The target was an anti-sigma factor antagonist from Gammaproteobacteria.

Target sequence: MRYEISQQGNSTVLQVNEERFDAKLAPQFREVLETLTPDLSPNVVLDISNVKFMDSSGLGAVMGVYKMLRDKKIAVANAQKPVQDLFKLTRMDRLIKTYTSVDEALATAV

Starting minibinder sequence: SDLEERIEFLEGLLAALQKLVAGGLDKADEVAAKIEDPGIKEIIKDNFGKHFSAEEIKDIMEDIRAKIEQLKEELANQ

Folding the sequences together gives this model.
Amino acid sequence: MRYEISQQGNSTVLQVNEERFDAKLAPQFREVLETLTPDLSPNVVLDISNVKFMDSSGLGAVMGVYKMLRDKKIAVANAQKPVQDLFKLTRMDRLIKTYTSVDEALATAV
Amino acid sequence: SDLEERIEFLEGLLAALQKLVAGGLDKADEVAAKIEDPGIKEIIKDNFGKHFSAEEIKDIMEDIRAKIEQLKEELANQ
């Protein structure tokens, strides 16, 4: 999985640099988050600005990481319309706060 | 197409939620065990089986039905 990671105050920003969040990507995403867990800040922002498509495997992977990182605050930023609709439809946005930008997520993560 | 894949996912999720409501939320693990799609299995077990009431799930199911109808209309107009 192509990604970038940065630390900004009490937040880790993980940018997913893939267009399809599907059955191919899902296990790679889980492995990356599992590997990074010791180094994650108390607030984690998933920047999915590049993701154009998400299926059941992608949504399941996001839920799995939410469960894995239950002692942290996890947010999603920059979801494109089809993905944002999926989060709203499944009420994932009740469990994982969504933001229109990383800057907004960082401003409220404190 | 992406539209067709999205419709298939939502139809599978709707069918799984129907089974969850019929079987009872306290049996989410048993319902999930019969689901072949690994992503839907996890969503049933870890999201819908843990965080929502049966009434909320029925509301979500109605929203999913409406979304499927919308997407099928979009697919037909391509």
């Amino acid at each position: 999985m192509r990604y970038e990671i940065s630390q900004q105050g009490n937040s880790t920003v993980l940018q997913v640099n893939e267009e399809r969040f599907d059955a191919k990507l899902a296990p790679q995403f889980r492995e990356v988050l599992e590997t990074l867990t010791p180094d994650l800040s108390p607030n984690v922002v998933l920047d999915i600005s590049n993701v154009k498509f998400m299926d059941s495997s992608g949504l399941g992977a996001v839920m799995g990481v939410y469960k894995m990182l239950r002692d942290k605050k996890i947010a999603v930023a920059n979801a494109q319309k089809p993905v944002q609709d999926l989060f709203k439809l499944t009420r994932m946005d009740r469990l994982i706060k969504t933001y229109t930008s990383v800057d907004e997520a960082l401003a409220t993560a404190v | 197409s992406d539209l067709e894949e999205r419709i298939e996912f939502l139809e599978g999720l709707l069918a799984a939620l129907q089974k969850l409501v019929a079987g009872g939320l306290d049996k989410a693990d048993e319902v999930a065990a019969k689901i072949e799609d690994p992503g839907i299995k996890e969503i049933i077990k870890d999201n819908f089986g843990k965080h929502f009431s049966a009434e909320e799930i029925k509301d979500i199911m109605e929203d999913i039905r409406a979304k499927i109808e919308q997407l099928k209309e979009e697919l037909a107009n391509q």

All structures and binding outcomes described here came from computation, and none was measured in an experiment.

With arginine in place of the binder's Ile43, in helix 3, the first variant was predicted to bind much more weakly than the starting design. Isoleucine had rested against target Leu59 and Gly60. Arginine reached instead to target Met63, Thr90 and Met92, hydrogen-bonding to the Thr90 backbone, while binder Asn47 lost contact with Met63. Putting a long, charged side chain into this largely nonpolar patch probably cost more than the new contacts returned. The starting sequence remained the working design.

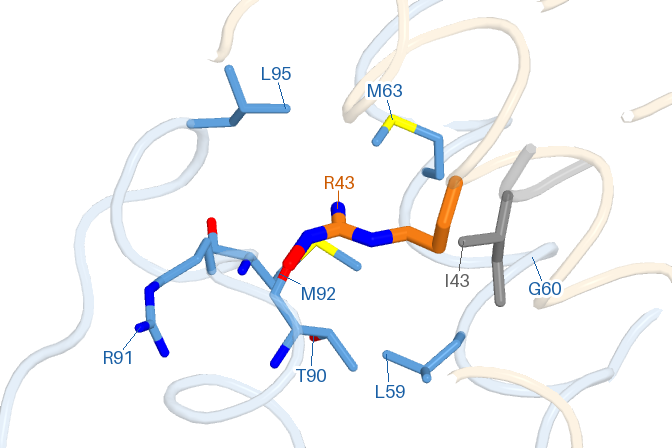
Arginine (orange) in place of binder Ile43 (gray), with target residues in blue, including Leu59, Gly60, Met63, Thr90 and Met92. Dashes in these pictures mark polar contacts in a single prediction; a bond that most other predictions lack is treated as absent in the text.

Phenylalanine in place of Leu13, in binder helix 1, also gave much weaker predicted binding. Leucine had only grazed target Thr90, whereas the ring pressed against it. Binder Asn47 lost its hydrogen bond to the Thr90 backbone, and binder Phe9 lost contact with target Asp55, suggesting that the added bulk disturbed the neighboring fit.

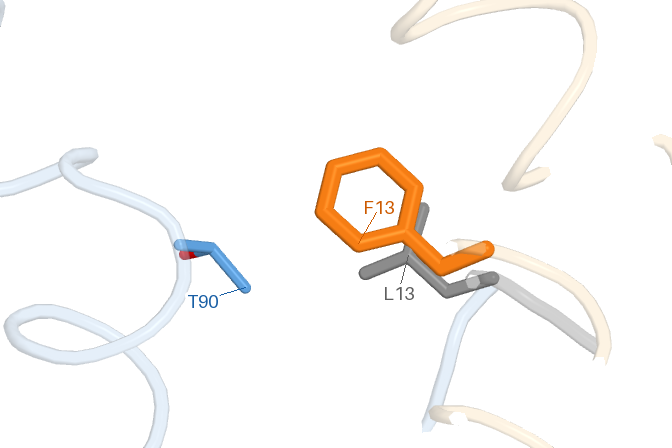
Phenylalanine in place of binder Leu13, beside target Thr90.

Tryptophan in place of Asp2, near the start of binder helix 1, left predicted binding about the same. It kept the contact with target Phe53 but gave up a salt bridge to target Arg20, while binder Arg6 came against target Leu86. The salt bridge appeared dispensable, and the substitution was not kept.

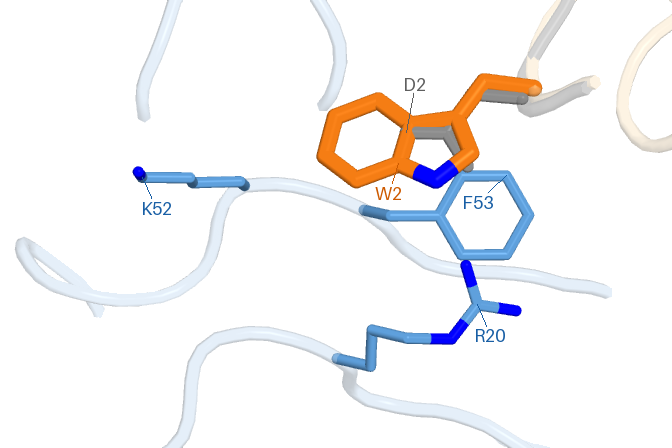
Tryptophan in place of binder Asp2, with target Arg20, Lys52 and Phe53.

A variant with tyrosine in place of Glu56, in binder helix 4, was predicted to bind far more weakly. Glutamate had formed a salt bridge with target Arg94. Tyrosine lay against target Arg91 and Arg94 and hydrogen-bonded to both. Despite the added contacts, a bulky neutral ring may have suited this positively charged surface less well than a flexible acid.

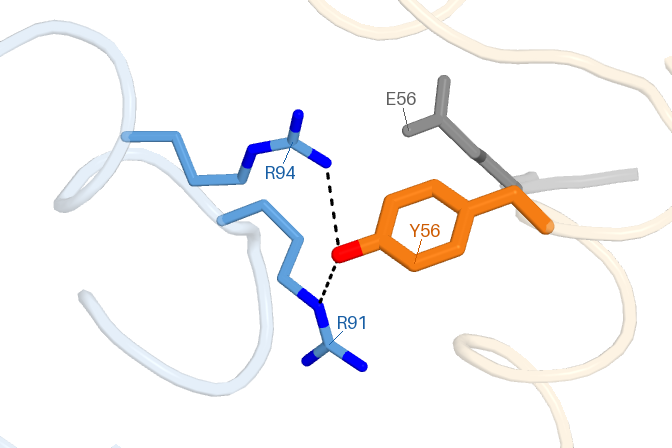
Tyrosine in place of binder Glu56, with target Arg91 and Arg94.

With alanine in place of Glu73, farther along helix 4, the binder was predicted to bind about as tightly as before. Neither side chain made a lasting contact with the target, which probably explained the lack of effect. The working design kept its glutamate.

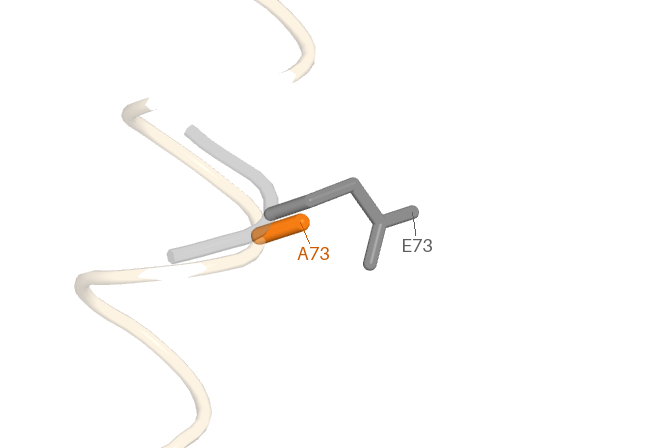
Alanine in place of binder Glu73, with no target residue near enough to be drawn.

Leucine in place of the binder's Ile43 made no appreciable difference to predicted binding. Leucine still touched target Leu59, and although it lost target Gly60, binder Glu42 picked up that contact. Unlike arginine, it preserved the size and nonpolar character of isoleucine, which seemed to matter more than where the side chain branched. Isoleucine was retained.

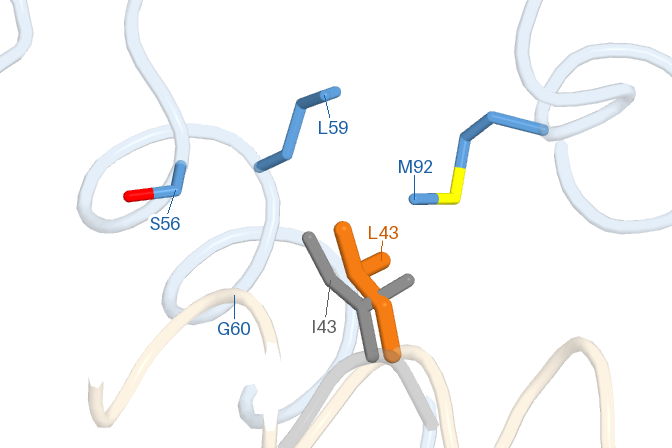
Leucine in place of binder Ile43, with target Ser56, Leu59, Gly60 and Met92.

The variant carrying leucine in place of Asp63, in binder helix 4, was predicted to bind much more weakly. Aspartate had formed a salt bridge with target Arg91, whereas leucine merely brushed target Leu89. Among other shifts, the bridge from binder Glu56 to target Arg94 also disappeared. Depriving these arginines of their acidic partners probably outweighed a new salt bridge from binder Glu42 to target Lys67.

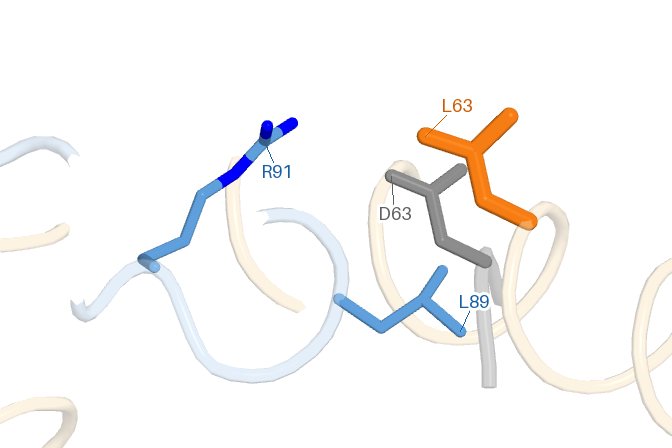
Leucine in place of binder Asp63, with target Leu89 and Arg91.

With methionine in place of Phe9, in helix 1, the binder was predicted to bind more tightly. Methionine touched the same target residues as the ring had, Asp55, Ser56 and Leu86, and binder Ile43 gained a contact with Ser56. So small a change in contacts did not fully explain the gain, but a slimmer, flexible nonpolar chain may have followed this surface better than a rigid ring. This variant became the working design.

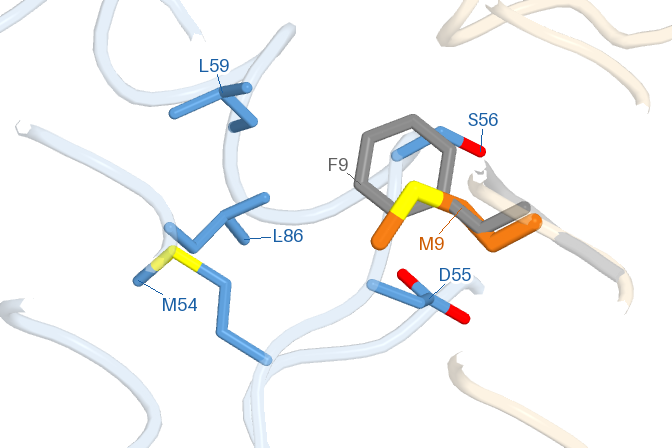
Methionine in place of binder Phe9, with target Met54, Asp55, Ser56, Leu59 and Leu86.

Serine in place of binder Asp63 produced a variant predicted to bind more weakly than the new working design. The salt bridge to target Arg91 gave way to glancing contacts with that arginine and target Leu89, and no other contact changed. Since both a small polar residue and a larger nonpolar one had fallen short here, the negative charge was probably what the position needed.

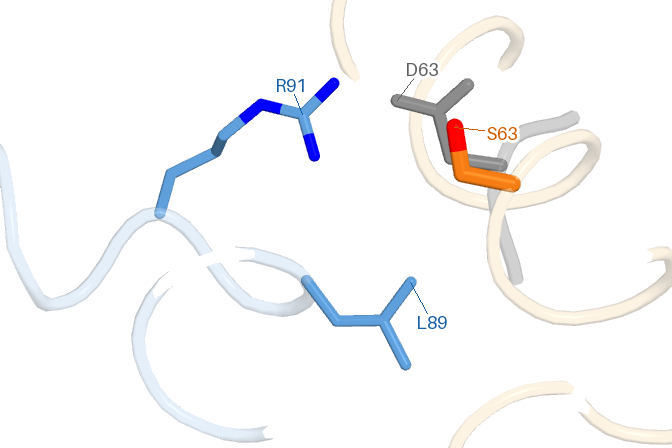
Serine in place of binder Asp63, with target Leu89 and Arg91.

Predicted binding was essentially unchanged with valine in place of binder Leu13. The shorter side chain lost leucine's marginal contact with target Thr90 and made no other stable one. Taken with the phenylalanine result, this suggested that the position contributed little directly but had limited room. Leucine stayed.

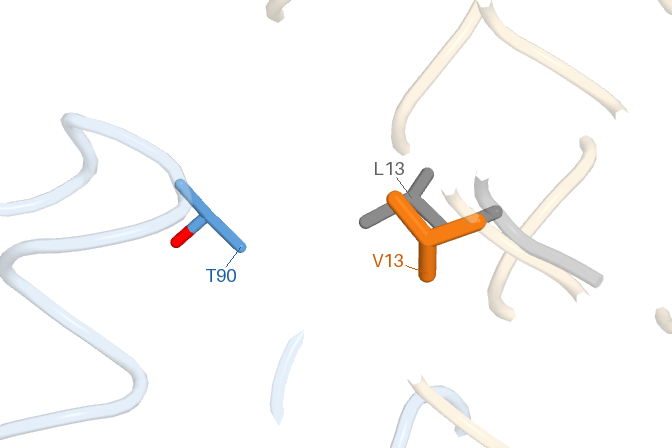
Valine in place of binder Leu13, with target Thr90.

With tyrosine in place of Met9, the binder was predicted to bind far more weakly. Tyrosine kept the contacts with target Asp55 and Leu86, added target Phe53 and Met54, and hydrogen-bonded to the Met54 backbone. However, it left target Ser56, which also lost its hydrogen bond with binder Asp37. Both aromatic residues had now fared worse than methionine, so a rigid ring probably fitted less well here, and accommodating the hydroxyl may have added to the cost.

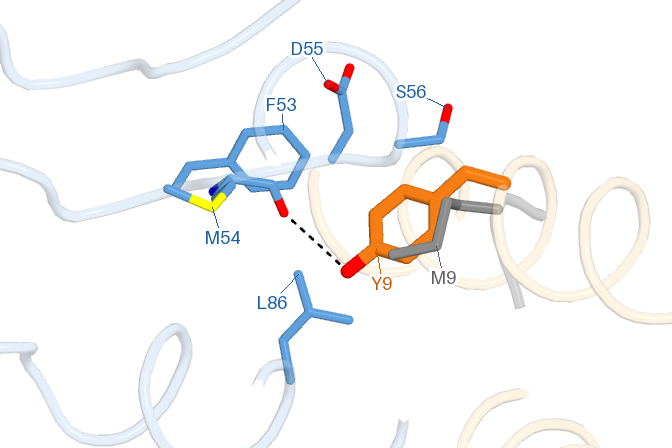
Tyrosine in place of binder Met9, with target Phe53, Met54, Asp55, Ser56 and Leu86.

Glutamate in place of Asp59, in binder helix 4, gave a variant predicted to bind about as tightly as the working design. Each acid only skirted target Arg91. The extra length preserved the charge without creating a salt bridge, and the substitution was not carried forward.

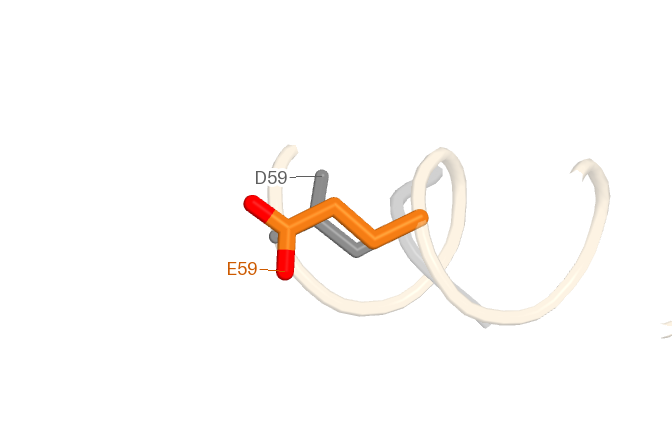
Glutamate in place of binder Asp59, with no target residue close enough to appear.

Tryptophan in place of Phe52, in the binder loop between helices 3 and 4, likewise had little effect on predicted binding. Phenylalanine lay against target Arg91, and the larger ring extended to target Arg94 and Leu95 as well. Binder Glu56 meanwhile lost its salt bridge to Arg94. The gain and loss may have offset each other, or neither may have mattered much. Phenylalanine was kept.

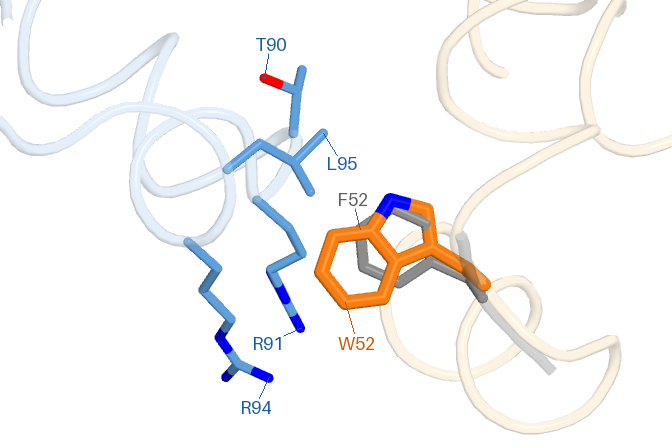
Tryptophan in place of binder Phe52, with target Thr90, Arg91, Arg94 and Leu95.

A variant with tyrosine in place of Asn47, in binder helix 3, was predicted to bind more tightly. Asparagine had touched target Met63 and hydrogen-bonded to the backbone of target Thr90. Tyrosine preserved these interactions, added packing against target Met92 and Leu95, and formed further hydrogen bonds to the target backbone at Arg91 and Met92. A ring with a polar tip plausibly suited a site where nonpolar side chains lay beside accessible backbone.

Elsewhere, binder Arg6 gained a salt bridge to target Asp85, and binder Lys67 settled against that aspartate while nearing the like-charged target Lys81. Binder Asp2 let go of target Arg20 and Phe53, and binder Met9 of target Ser56. The variant, carrying both Met9 and Tyr47, became the working design.

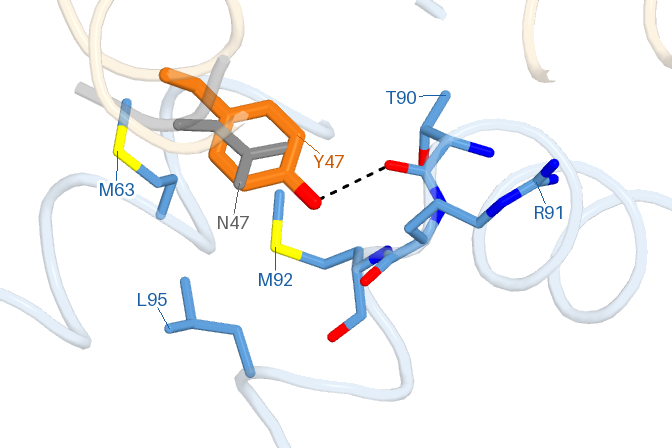
Tyrosine in place of binder Asn47, with target Met63, Thr90, Arg91, Met92 and Leu95.

With isoleucine in place of Glu5, in helix 1, the binder was predicted to bind about as tightly as this working design. Contact with target Phe53 survived, but the salt bridge to target Arg20 did not. Among several nearby shifts, binder Asp2 paired with Arg20 again, which may have compensated. The substitution was not adopted.

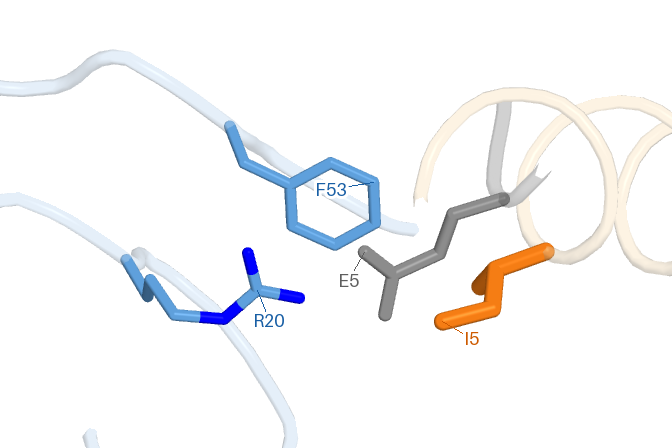
Isoleucine in place of binder Glu5, with target Arg20 and Phe53.

Histidine in place of binder Tyr47 left predicted binding roughly level. The smaller ring still lay against target Met63 and Met92 and hydrogen-bonded to the target Thr90 backbone, but it lost target Leu95 and the backbone bonds to target Arg91 and Met92. Tyrosine's advantage over asparagine may therefore have come mainly from a ring reaching Met92, although restored contacts from binder Asp2 and Asp37 could also have helped the histidine variant. Tyrosine remained in the working design.

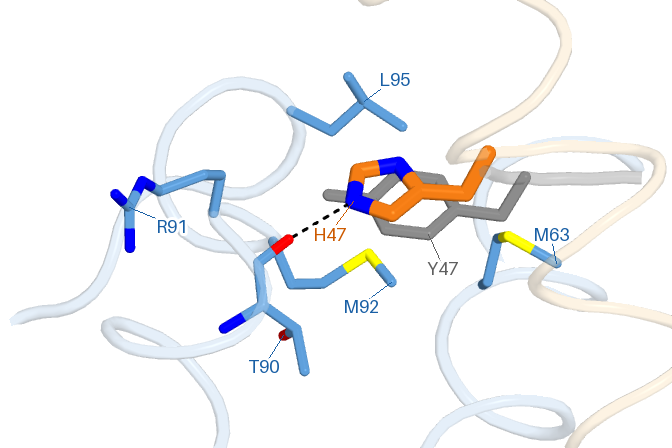
Histidine in place of binder Tyr47, with target Met63, Thr90, Arg91, Met92 and Leu95.

The variant with leucine in place of binder Phe52 was predicted to bind with similar strength and was not kept. The ring's packing against target Arg91 was replaced by a faint contact with target Thr90. Elsewhere, binder Asp2 regained its salt bridge to target Arg20, while binder Arg6 lost its own to target Asp85. With both larger and smaller nonpolar residues tolerated, this loop position did not appear to demand a precise fit.

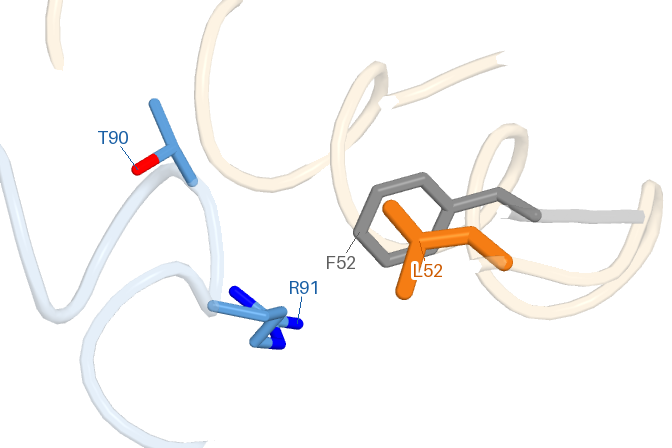
Leucine in place of binder Phe52, with target Thr90 and Arg91.

Glutamate in place of binder Asp2 brought no clear change in predicted binding. Aspartate had no persistent target contact in the working design, and the longer acid only just reached target Lys52. As with tryptophan earlier, the result pointed to a peripheral position, and aspartate stayed.

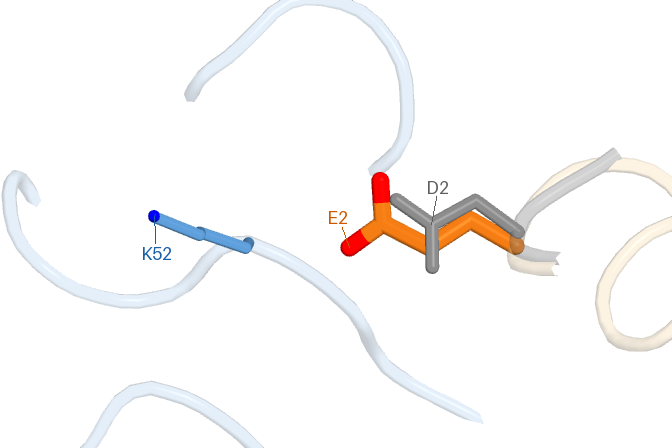
Glutamate in place of binder Asp2, with target Lys52.

Leucine in place of binder Ile43, now alongside Met9 and Tyr47, again gave a variant predicted to bind about equally tightly. Isoleucine touched only target Ser56 in this setting, whereas leucine also reached target Leu59 and Gly60. Binder Asp2 regained its salt bridge to target Arg20, and a backbone hydrogen bond linked binder Asp46 with target Lys67. The contacts did not explain why these additions brought no gain, and isoleucine was retained.

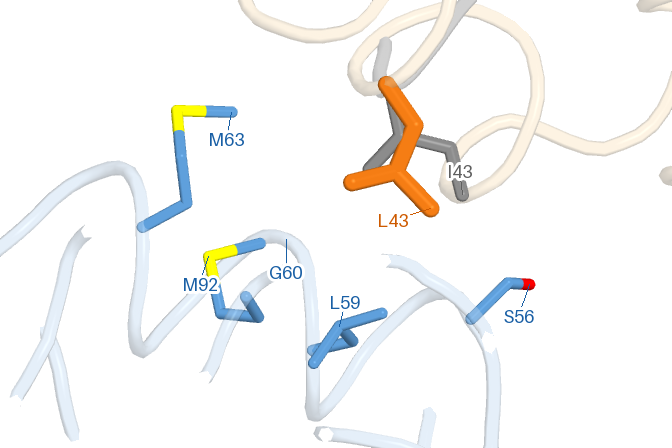
Leucine in place of binder Ile43, with target Ser56, Leu59, Gly60, Met63 and Met92.

The best design overall carried methionine in place of Phe9 and tyrosine in place of Asn47. It was predicted to bind much more tightly than the starting design, and its interface was modelled with confidence.

Final binder sequence: SDLEERIEMLEGLLAALQKLVAGGLDKADEVAAKIEDPGIKEIIKDYFGKHFSAEEIKDIMEDIRAKIEQLKEELANQ

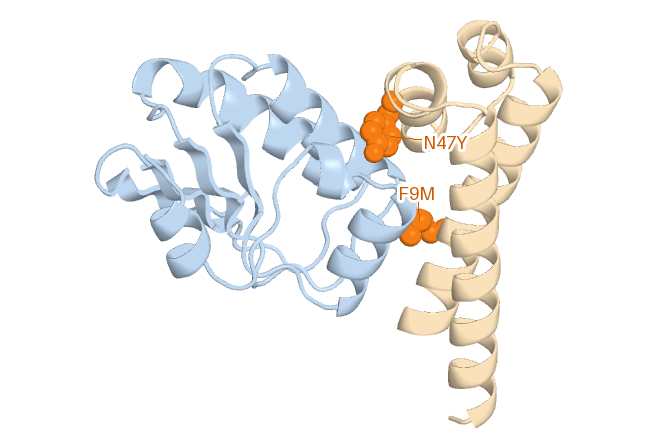
The whole final complex, with the target in pale blue, the binder in pale orange and the substituted binder side chains, Met9 and Tyr47, as orange spheres.

Taken together, the predictions favored well-fitted side chains at binder positions 9, 43 and 47, supported by an acid at position 63. Position 9 did best with flexible, nonpolar methionine against target Asp55 and Leu86. Position 43 accepted isoleucine or leucine near target Ser56, Leu59 and Gly60. Position 47 favored a ring capable of hydrogen bonding, tyrosine or histidine, lying against target Met63 and Met92 and within reach of the Thr90 backbone. Around these, binder Leu10 and Ile64 contacted target Leu89, and binder Phe48 contacted target Thr90, although their importance was not tested.

Among the charged binder residues, the predictions favored keeping Asp63 opposite target Arg91. They also favored glutamate over tyrosine at binder position 56, although its salt bridge to target Arg94 was absent from the final design and so was unlikely to be the whole reason. Binder positions 2, 5, 52, 59 and 73 tolerated the substitutions tried without benefit. The choices to avoid, as computed, were arginine at position 43, aromatic rings at positions 9, 13 and 56, and neutral residues at position 63. Several of these added contacts yet weakened predicted binding, suggesting that matching the local shape and charge mattered more than touching more of the target.